Scientist: Our target is the co-chaperone DjlA N-terminal domain-containing protein, a bacterial protein.
The target sequence: MFGRFRKSAAPREPTGGERLEAAVRNALPDADTETIHVVTAMAGLLAAVAYADRTFSDAELARVRQELGRIHGMTSAGLDAICSVLEQHLVEFSTLEIPRCCRTLLDLADRELRVEILEALVALGAADGSLSTPETNVLRLVTKSLGLSQQDYNEAQRHYRERIAAIPKND
The starting binder: MARRLADDPRFQRVLRALADLYERYQRRRRRRRRRRGEPIPAPVDFSLADLERALDQYVREFYGL

The two are predicted to dock like this:
Amino acid sequence: MFGRFRKSAAPREPTGGERLEAAVRNALPDADTETIHVVTAMAGLLAAVAYADRTFSDAELARVRQELGRIHGMTSAGLDAICSVLEQHLVEFSTLEIPRCCRTLLDLADRELRVEILEALVALGAADGSLSTPETNVLRLVTKSLGLSQQDYNEAQRHYRERIAAIPKND
Amino acid sequence: MARRLADDPRFQRVLRALADLYERYQRRRRRRRRRRGEPIPAPVDFSLADLERALDQYVREFYGL
């Protein structure tokens, strides 16, 4: 007979995705669970693209560690603590938040809607001009994680360019 | 200098994109349910102010704003 052997030492902190879902549920109290999950996933992906410049790659984290190590008075323990927090955020971003949002959409959105989501993400990232490297990295991950192809991503970029090219230019 | 996300054009683009995608999702969901003969749920009122608050908190916590 299986039984409980030990209590957990402390409750786990909720992930960012779990906090976003709770906030969306509070904001849409009459929505069903499917709607809550889809809105949460769409919001998570939109934020990931819009704020892609606020995430760190492994190379960027290494550079941050190097620069922090130059600060007068920085201890090894202090540097390790700061980098551990930043590294945990990168792990959550790349391993949990984006793939989790995309799995939700794989389950709840048909292919045509997933393509429309990708198009919206491209438009969001390109709104200030050309896509940046951080935005491109996120968009490629999302494309793959939504079960879409490189061709789907290329077409989304082309459709965006066609839309803005149809807007009359000044002078 | 600290900036309110409500005044940030980037955040406002996120909100507008979310509203558009939500409408597209609901349209597809209504079509799917109609084809299956299932009841079509009443539209859920989109509380943009409440979603804005939820997104503001999320963005501040996870993207360092």
């Amino acid at each position: 007979m299986f039984g409980r052997f030990r209590k957990s030492a402390a409750p786990r902190e909720p992930t960012g995705g779990e906090r976003l879902e709770a906030a969306v549920r509070n904001a849409l109290p009459d929505a069903d669970t499917e709607t809550i999950h889809v809105v949460t996933a769409m919001a998570g992906l939109l934020a990931a693209v819009a704020y892609a410049d606020r995430t760190f790659s492994d190379a960027e984290l290494a550079r941050v560690r190097q620069e922090l190590g130059r600060i007068h008075g920085m201890t090894s323990a202090g540097l390790d603590a700061i980098c551990s927090v930043l590294e945990q955020h990168l792990v959550e971003f790349s391993t949990l938040e984006i793939p989790r949002c995309c799995r939700t959409l794989l389950d709840l959105a048909d292919r045509e809607l997933r393509v429309e989501i990708l198009e919206a993400l491209v438009a969001l990232g390109a709104a200030d001009g050309s896509l940046s490297t951080p935005e491109t990295n996120v968009l490629r991950l999302v494309t793959k994680s939504l079960g879409l192809s490189q061709q789907d991503y290329n077409e989304a970029q082309r459709h965006y360019r066609e839309r803005i090219a149809a807007i009359p230019k000044n002078d | 200098m600290a900036r309110r996300l409500a005044d940030d054009p980037r955040f406002q683009r996120v909100l507008r994109a979310l509203a558009d995608l939500y409408e597209r999702y609901q349209r597809r969901r209504r079509r799917r349910r109609r084809r299956r003969g299932e009841p079509i749920p009443a539209p859920v009122d989109f509380s943009l102010a409440d979603l804005e608050r939820a997104l503001d908190q999320y963005v501040r916590e996870f993207y360092g704003l």

Colleague: The structures here are computed models, and every shift in binding is likewise a prediction, not a measurement.

Scientist: The first variant is V14A + R28H + F62M. In the starting binder, V14 on helix 1 rests against the target's L46 and L124. R28, further along that helix, forms salt bridges with D110, E112 and E116 and also covers L113. F62 on helix 2 lies against G16 and E97. Would V14A + R28H + F62M tighten or loosen the grip on the target?

Colleague: Tighten it, by the predictions, so all three mutations go into the current lead. A14 keeps only L124. H28 gives up the salt bridges but stays against E112, L113 and E116, with a hydrogen bond to E116. M62 reaches F93 and E97. The contacts don't clearly explain the gain, and the three mutations can't be separated.

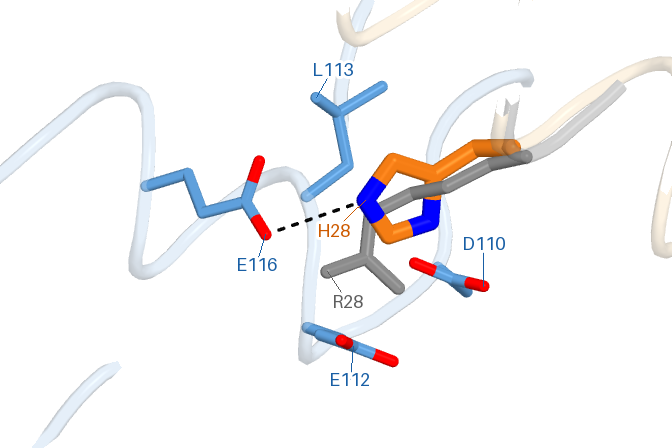
Close-up of R28H, with the old side chain in gray, the new one in orange and the target's D110, E112, L113 and E116 in blue. These views use one predicted model apiece and draw its polar contacts as dashes; the text follows the consensus of the predictions, so the two can differ.

Scientist: Next is Y58Q alone. Y58, in the middle of helix 2, lies against the target's G16, L20, G44 and A47. Explain what Y58Q does to the binding of the binder.

Colleague: It is predicted to impair binding severely, so Y58 stays. Q58 has no lasting contact with the target, and the whole binder settles into a different pose, which leaves the binder's R10 close to the target's R54, two like charges. Probably the smaller, polar glutamine can't replace the tyrosine's broad contact, at least in this version of the binder.

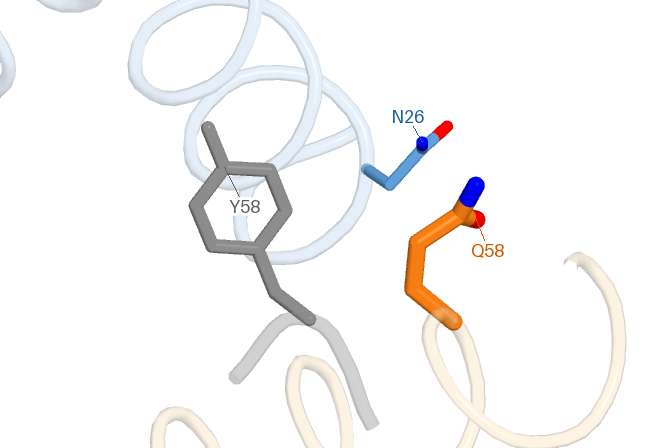
Close-up of Y58Q, the old binder laid onto the new pose, with the target's N26.

Scientist: Now four mutations on helix 1: F11L + L21M + R29H + R32K. F11 makes a hydrogen bond to Y51 through its backbone. L21 sits against M42, I117 and A120. R29 has a salt bridge with D32 and a hydrogen bond to T35, and R32 has a salt bridge with E34. Can you tell me, please, whether binding to the target gets worse or better with this variant?

Colleague: Much worse, most likely, so none is kept. The pose shifts again. M21 holds its neighbors and adds L46, but L11 only grazes Y51, H29 is just within reach of D32 and E34, and K32 scarcely meets E34 and L108. A likely reason is the lost charge pairing with the acidic D32 and E34, though four mutations together leave the blame shared.

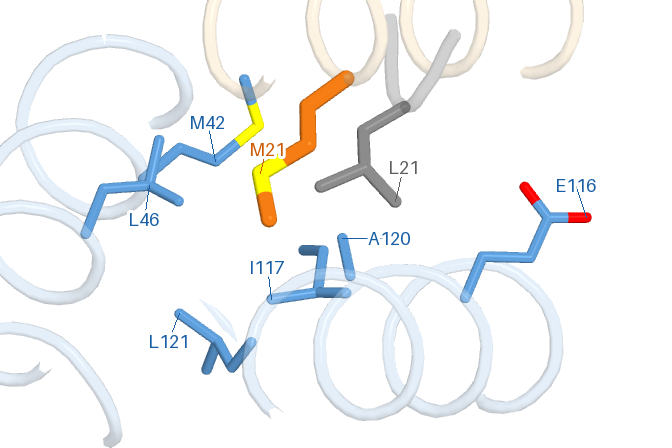
Close-up of L21M, with the target's M42, L46, E116, I117, A120 and L121.

Scientist: R29Y + Q57M + Y63D, then. R29 still has its salt bridge with D32 and its hydrogen bond to T35. Q57 on helix 2 only brushes A23, while Y63, near the end of that helix, covers A47, Y51 and R54. Would this variant tighten or loosen the grip on the target?

Colleague: Loosen it, and by a wide margin in the predictions. The current lead is unchanged. Y29 keeps a hydrogen bond to D32 and leans on E34, but has no positive charge to offer them. M57 and D63 have no steady contact, and the neighboring L65 lets go of Y51 and R54. Swapping a large aromatic for a small charged residue at 63 may well contribute, but the variant doesn't isolate it.

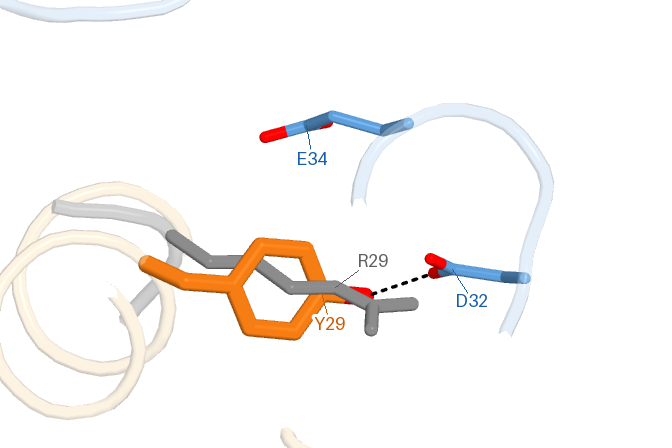
Close-up of R29Y, the old binder laid onto the new pose, with the target's D32 and E34.

Scientist: What about Y25W + V44L + M62F + Y63H? Y25 on helix 1 hydrogen-bonds to E34 and nestles among T35, V38 and L113. V44, in the loop between the helices, touches D30 and A31. M62 meets F93 and E97, and Y63 covers A47, Y51 and R54. Explain what these mutations do to the binding of the binder.

Colleague: Together they are predicted to impair it, so the current lead stands. W25 keeps the surrounding contacts but not the hydrogen bond. L44 holds only A31, F62 just skims H89, F93 and E97, and H63 keeps Y51 alone. The missing bond to E34 is one plausible cost among several.

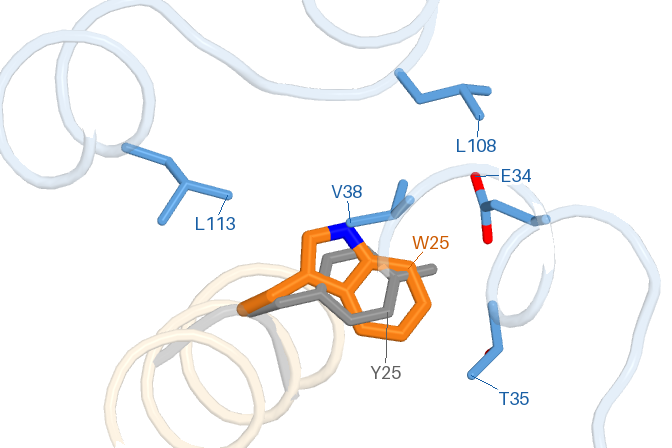
Close-up of Y25W, with the target's E34, T35, V38, L108 and L113.

Scientist: A single mutation now, E61F. E61 on helix 2 forms a salt bridge with the target's R19. Can you tell me, please, whether binding to the target gets worse or better with the E61F variant?

Colleague: Better, most likely, and E61F joins the current lead. F61 lies against both G16 and R19. F11's backbone hydrogen bond to Y51 disappears, yet the prediction still improves. My inference is that the wider nonpolar contact outweighs the single salt bridge, and here the mutation stands alone, so the change is its own.

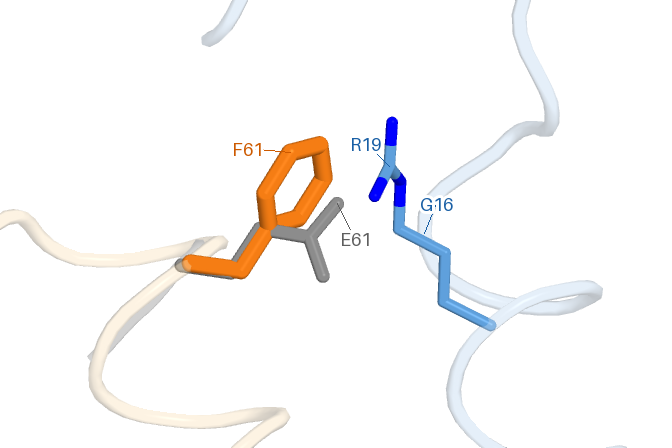
Close-up of E61F, with the target's G16 and R19.

Scientist: R3I is also on its own. R3 is in the loop before helix 1 and has no steady contact with the target. Would R3I tighten or loosen the grip on the target?

Colleague: Neither, likely; the prediction is about level, and R3 stays. I3 touches nothing either. That fits a position outside the interface, where even losing a charge matters little.

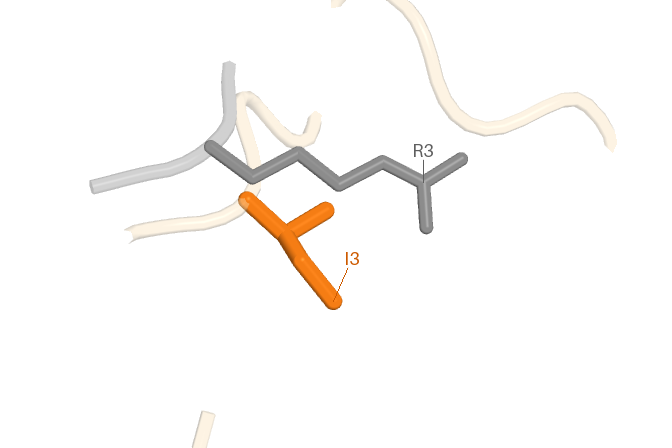
Close-up of R3I, with no target residue close enough to be drawn.

Scientist: L51H, near the start of helix 2. L51 is only lightly in touch with A27 and V39. Explain what L51H does to the binding of the binder.

Colleague: It leaves predicted binding about unchanged, so L51 stays. H51 sits more firmly against A27 and L28, but elsewhere Y22 loses T35 and A54 loses V24. Those small gains and losses may simply cancel.

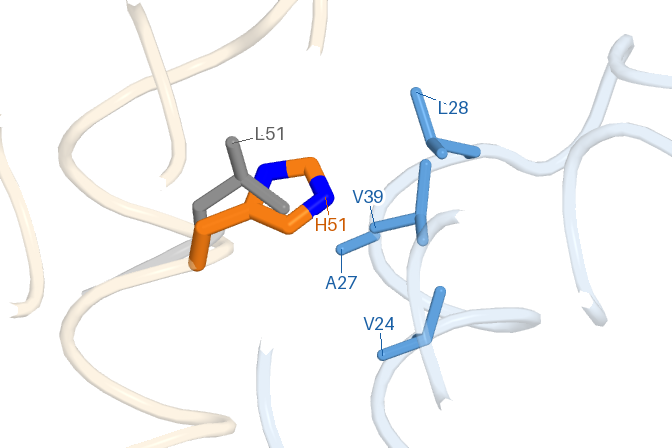
Close-up of L51H, with the target's V24, A27, L28 and V39.

Scientist: Then Y22F + Q57A. Y22 on helix 1 sits against T35 and V39, with no hydrogen bond to the target. Q57 grazes A23. Can you tell me, please, whether binding to the target gets worse or better with this variant?

Colleague: Better, most likely, so both mutations are carried forward. F22 keeps T35 and V39 and adds L28, while A57 touches nothing steadily. Since the tyrosine's hydroxyl had no partner on the target, dropping it among nonpolar neighbors probably costs little. How the two mutations share the gain is open.

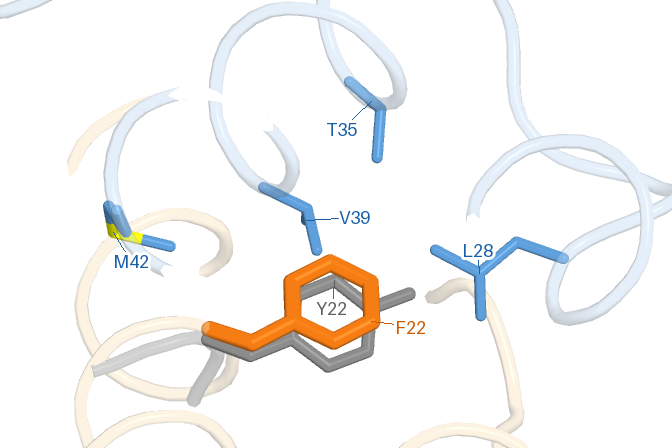
Close-up of Y22F, with the target's L28, T35, V39 and M42.

Scientist: F46M + F61D comes next. F46, in the loop, is just in reach of L28. F61 is the newer residue against G16 and R19. Would this variant tighten or loosen the grip on the target?

Colleague: Loosen it, according to the predictions, so both phenylalanines stay. M46 meets L28 more fully, and D61 forms a salt bridge with R19 but leaves G16. Even a new backbone hydrogen bond between the binder's S47 and the target's A27 doesn't rescue it. As with E61, a charge pair with R19 seems a poor trade for nonpolar contact, though F46M came along too.

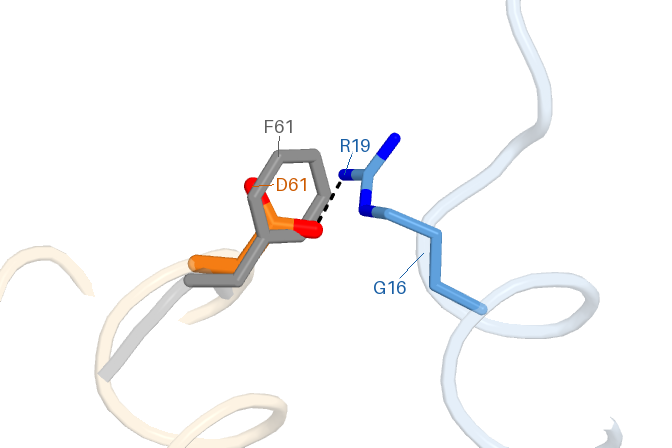
Close-up of F61D, with the target's G16 and R19.

Scientist: R29K + V44A + M62R. R29 now has salt bridges with both D32 and E34, plus the hydrogen bond to T35. V44 touches A31, and M62 lies against F93. Explain what these mutations do to the binding of the binder.

Colleague: They are predicted to impair it, and the current lead is kept. K29 holds D32 and T35 but loses E34. A44 is hardly in contact with A31, and R62 turns to S94 instead of F93. The lost salt bridge to E34 is a reasonable suspect, but the three mutations can't be told apart.

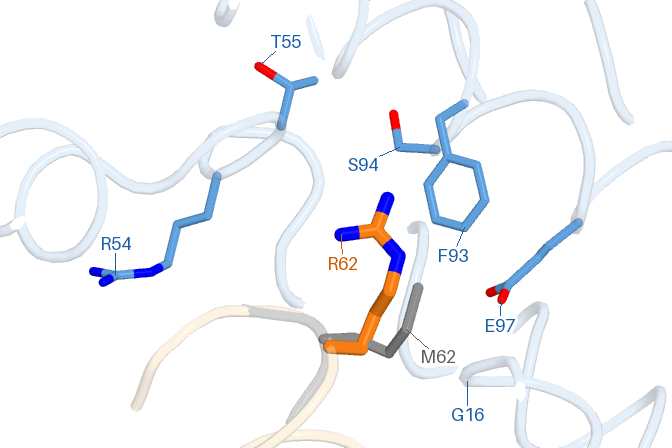
Close-up of M62R, with the target's G16, R54, T55, F93, S94 and E97.

Scientist: Three on helix 2: A54I + Y58H + Y63F. A54 sits against A23 and V24. Y58 covers G16, L20, G44 and A47. Y63 touches A47, Y51, R54 and F93, and its side chain hydrogen-bonds to the backbone of A48. Can you tell me, please, whether binding to the target gets worse or better?

Colleague: Most likely neither; it comes out about level, so nothing is carried forward. I54 spreads over V24, A27, L28 and V39. H58 meets L20, T40 and A43 and hydrogen-bonds to the backbone of T40. F63 loses its hydrogen bond and moves to Y51, F56, S57 and L90, while L65 drops Y51 and R54. The added nonpolar contact may be offset by those losses.

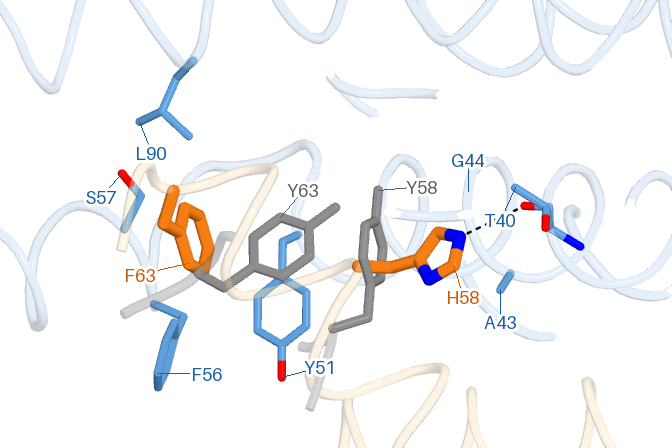
Close-up of Y58H and Y63F, with the target's T40, A43, G44, Y51, F56, S57 and L90.

Scientist: Y58Q returns in D8E + D45P + A54V + Y58Q. D8, just before helix 1, hydrogen-bonds to Y51. D45 in the loop skims L28. A54 and Y58 have the contacts we just went through. Would this variant tighten or loosen the grip on the target?

Colleague: Tighten it, in the predictions, and all four mutations enter the current lead. E8 keeps the bond to Y51, P45 lightly meets L28 and D30, and V54 stays against V24. Q58 now sits against L20, A43 and G44 and hydrogen-bonds to the backbone of T40. That bond may make up for the lost tyrosine contact. The same mutation failed badly in the earlier lead, so its effect depends on its surroundings, and no single mutation here can claim the gain.

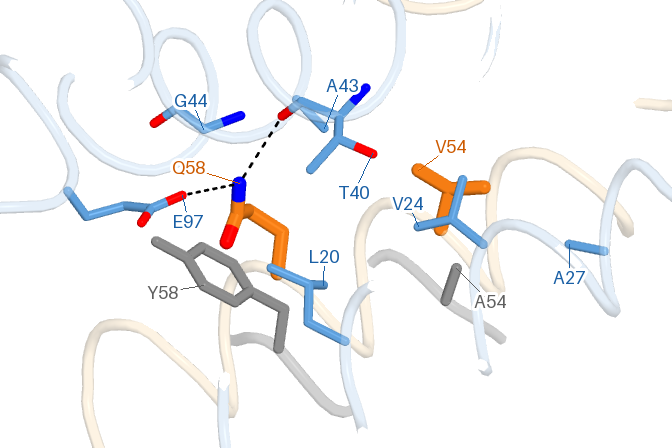
Close-up of Y58Q and A54V, with the target's L20, V24, A27, T40, A43, G44 and E97.

Scientist: L51I, a single mutation. L51 has only light contact with L28 and V39. Explain what L51I does to the binding of the binder.

Colleague: It is predicted to impair binding, so L51 stays. I51 has no steady contact, and F22 loses T35 and M42, although F46 gains L28 and V39. Leucine and isoleucine are equally nonpolar and similar in size, so the contacts only partly explain the drop.

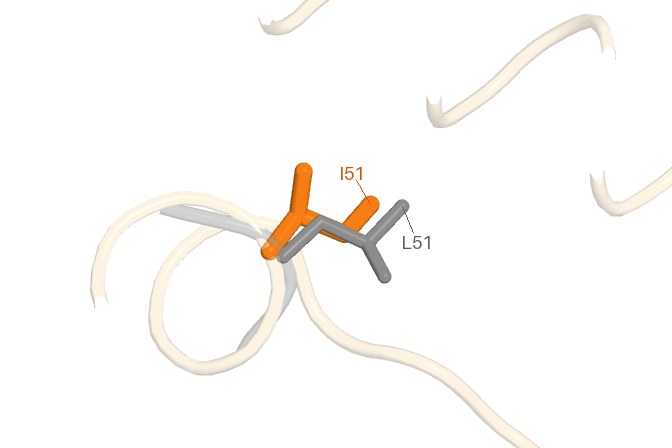
Close-up of L51I, the old binder laid onto the new pose, with no target residue close enough to be drawn.

Scientist: R13F + L51A. R13 on helix 1 sits against A127 and has a salt bridge with D128. L51 is as before. Can you tell me, please, whether binding to the target gets worse or better with this variant?

Colleague: Worse, most likely, and the current lead holds. F13 finds A123, L124 and A127 but can't pair with D128. R10 swings over to D128 and E135, abandoning Y51 and D53. A51 touches nothing steadily. Losing one positive charge beside acidic residues is the likely problem, with L51A a possible contributor.

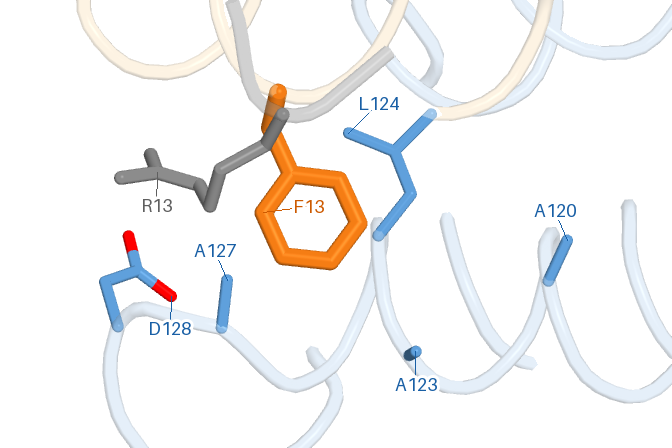
Close-up of R13F, with the target's A120, A123, L124, A127 and D128.

Scientist: L18F + F61M. L18 on helix 1 fits against M42, A43 and L46. F61 now covers G16, G17, L20 and E97. Would this variant tighten or loosen the grip on the target?

Colleague: Loosen it, by the predictions, so both residues stay. F18 keeps its contacts and adds V39, but its neighbor A17 loses L46. M61 holds G16 and L20, gains F93, and gives up G17 and E97. R29 also loses its salt bridge with E34. Perhaps the bulkier F18 disturbs a close fit, but F61M could matter as much.

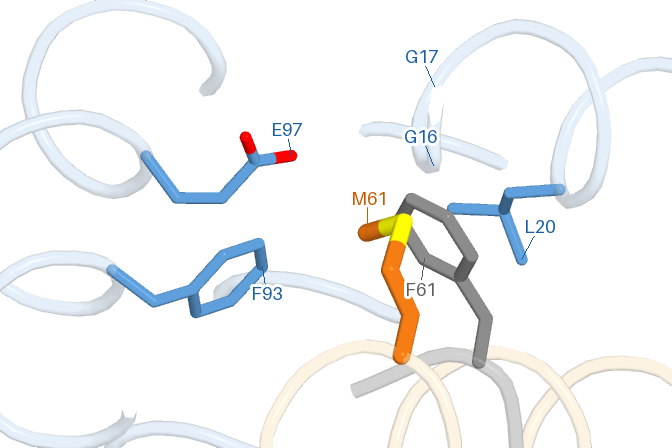
Close-up of F61M, with the target's G16, G17, L20, F93 and E97.

Scientist: And Q58F + V59L + M62F + Y63S, all on helix 2. Q58 has L20, A43, G44 and the hydrogen bond to T40's backbone. V59 sits against A47 and Y51, M62 against G44, A48 and E97, and Y63 against Y51 and R54. Explain what these mutations do to the binding of the binder.

Colleague: They are predicted to impair it severely, so none is kept. F58 covers L20, G44, A47 and F93 but has no hydrogen bond to T40. L59 matches V59's contacts, F62 shifts to L90 and F93, and S63 only just meets F56. Serine is probably too small to do tyrosine's work at 63, though the other three mutations may share the damage.

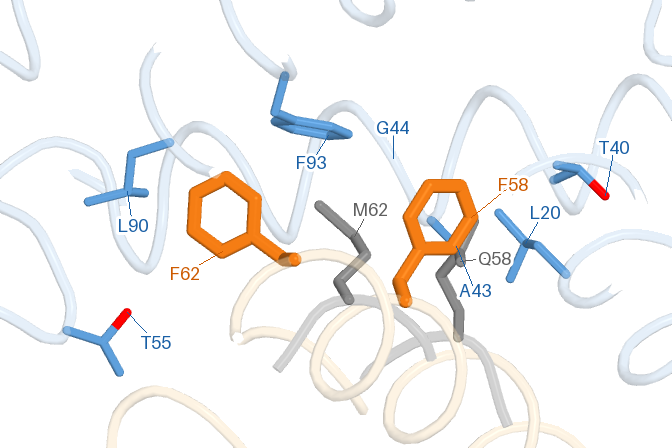
Close-up of Q58F and M62F, with the target's L20, T40, A43, G44, T55, L90 and F93.

Scientist: So which design comes out best overall?

Colleague: The lead that took in D8E + D45P + A54V + Y58Q, on top of V14A + R28H + F62M, E61F and Y22F + Q57A. It is predicted to bind far better than the start.
The final binder: MARRLADEPRFQRALRALADLFERYQRHRRRRRRRRGEPIPAPVPFSLADLERVLDAQVRFMYGL

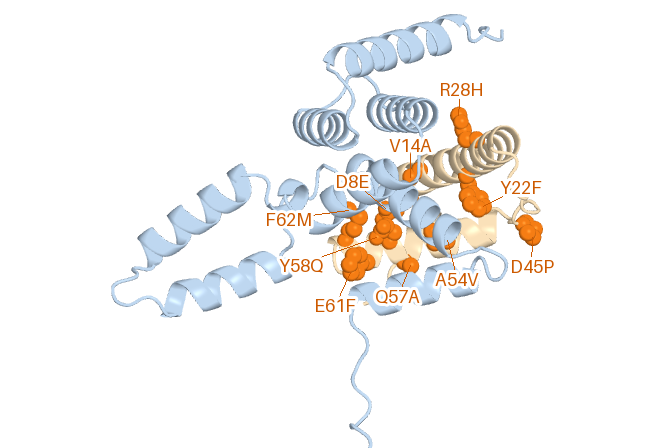
The whole final complex, target in pale blue and binder in pale orange, with the side chains that differ from the start as orange spheres.

Scientist: What does this target want from a binder, then?

Colleague: The predictions favor two helices with different jobs. Helix 1 supplies positive charge to an acidic surface: R10 to D53, R13 to D128, R24 to E116, R29 to D32 and E34, and R32 to E34. At 29, histidine, tyrosine and lysine all came in losing combinations, so arginine looks best there. Position 28 is an exception, since histidine appeared in a winning variant.

Between those charges, helix 1 needs nonpolar side chains that fit: A17, L18, L21 and F22 against M42, L46, V39 and their neighbors. Y25 adds hydrogen bonds to E34 and T35, worth keeping on present evidence.

Helix 2 favors a broad nonpolar side chain at 61. Phenylalanine beat glutamate on its own, while aspartate and methionine lost in company. Methionine suits 62 better than phenylalanine or arginine, as far as mixed variants can show. Tyrosine is the safe choice at 63: aspartate, histidine and serine all sat in losing variants, and phenylalanine only broke even. Position 58 depends on context, with glutamine useful once it can reach T40's backbone. L51 has little contact, yet isoleucine there still hurt the prediction.

What to avoid, then, is removing arginines that face acidic residues, trading the nonpolar contact at 61 for a salt bridge with R19, or shrinking Y63. And a mutation that fails once may deserve another look after its neighbors change.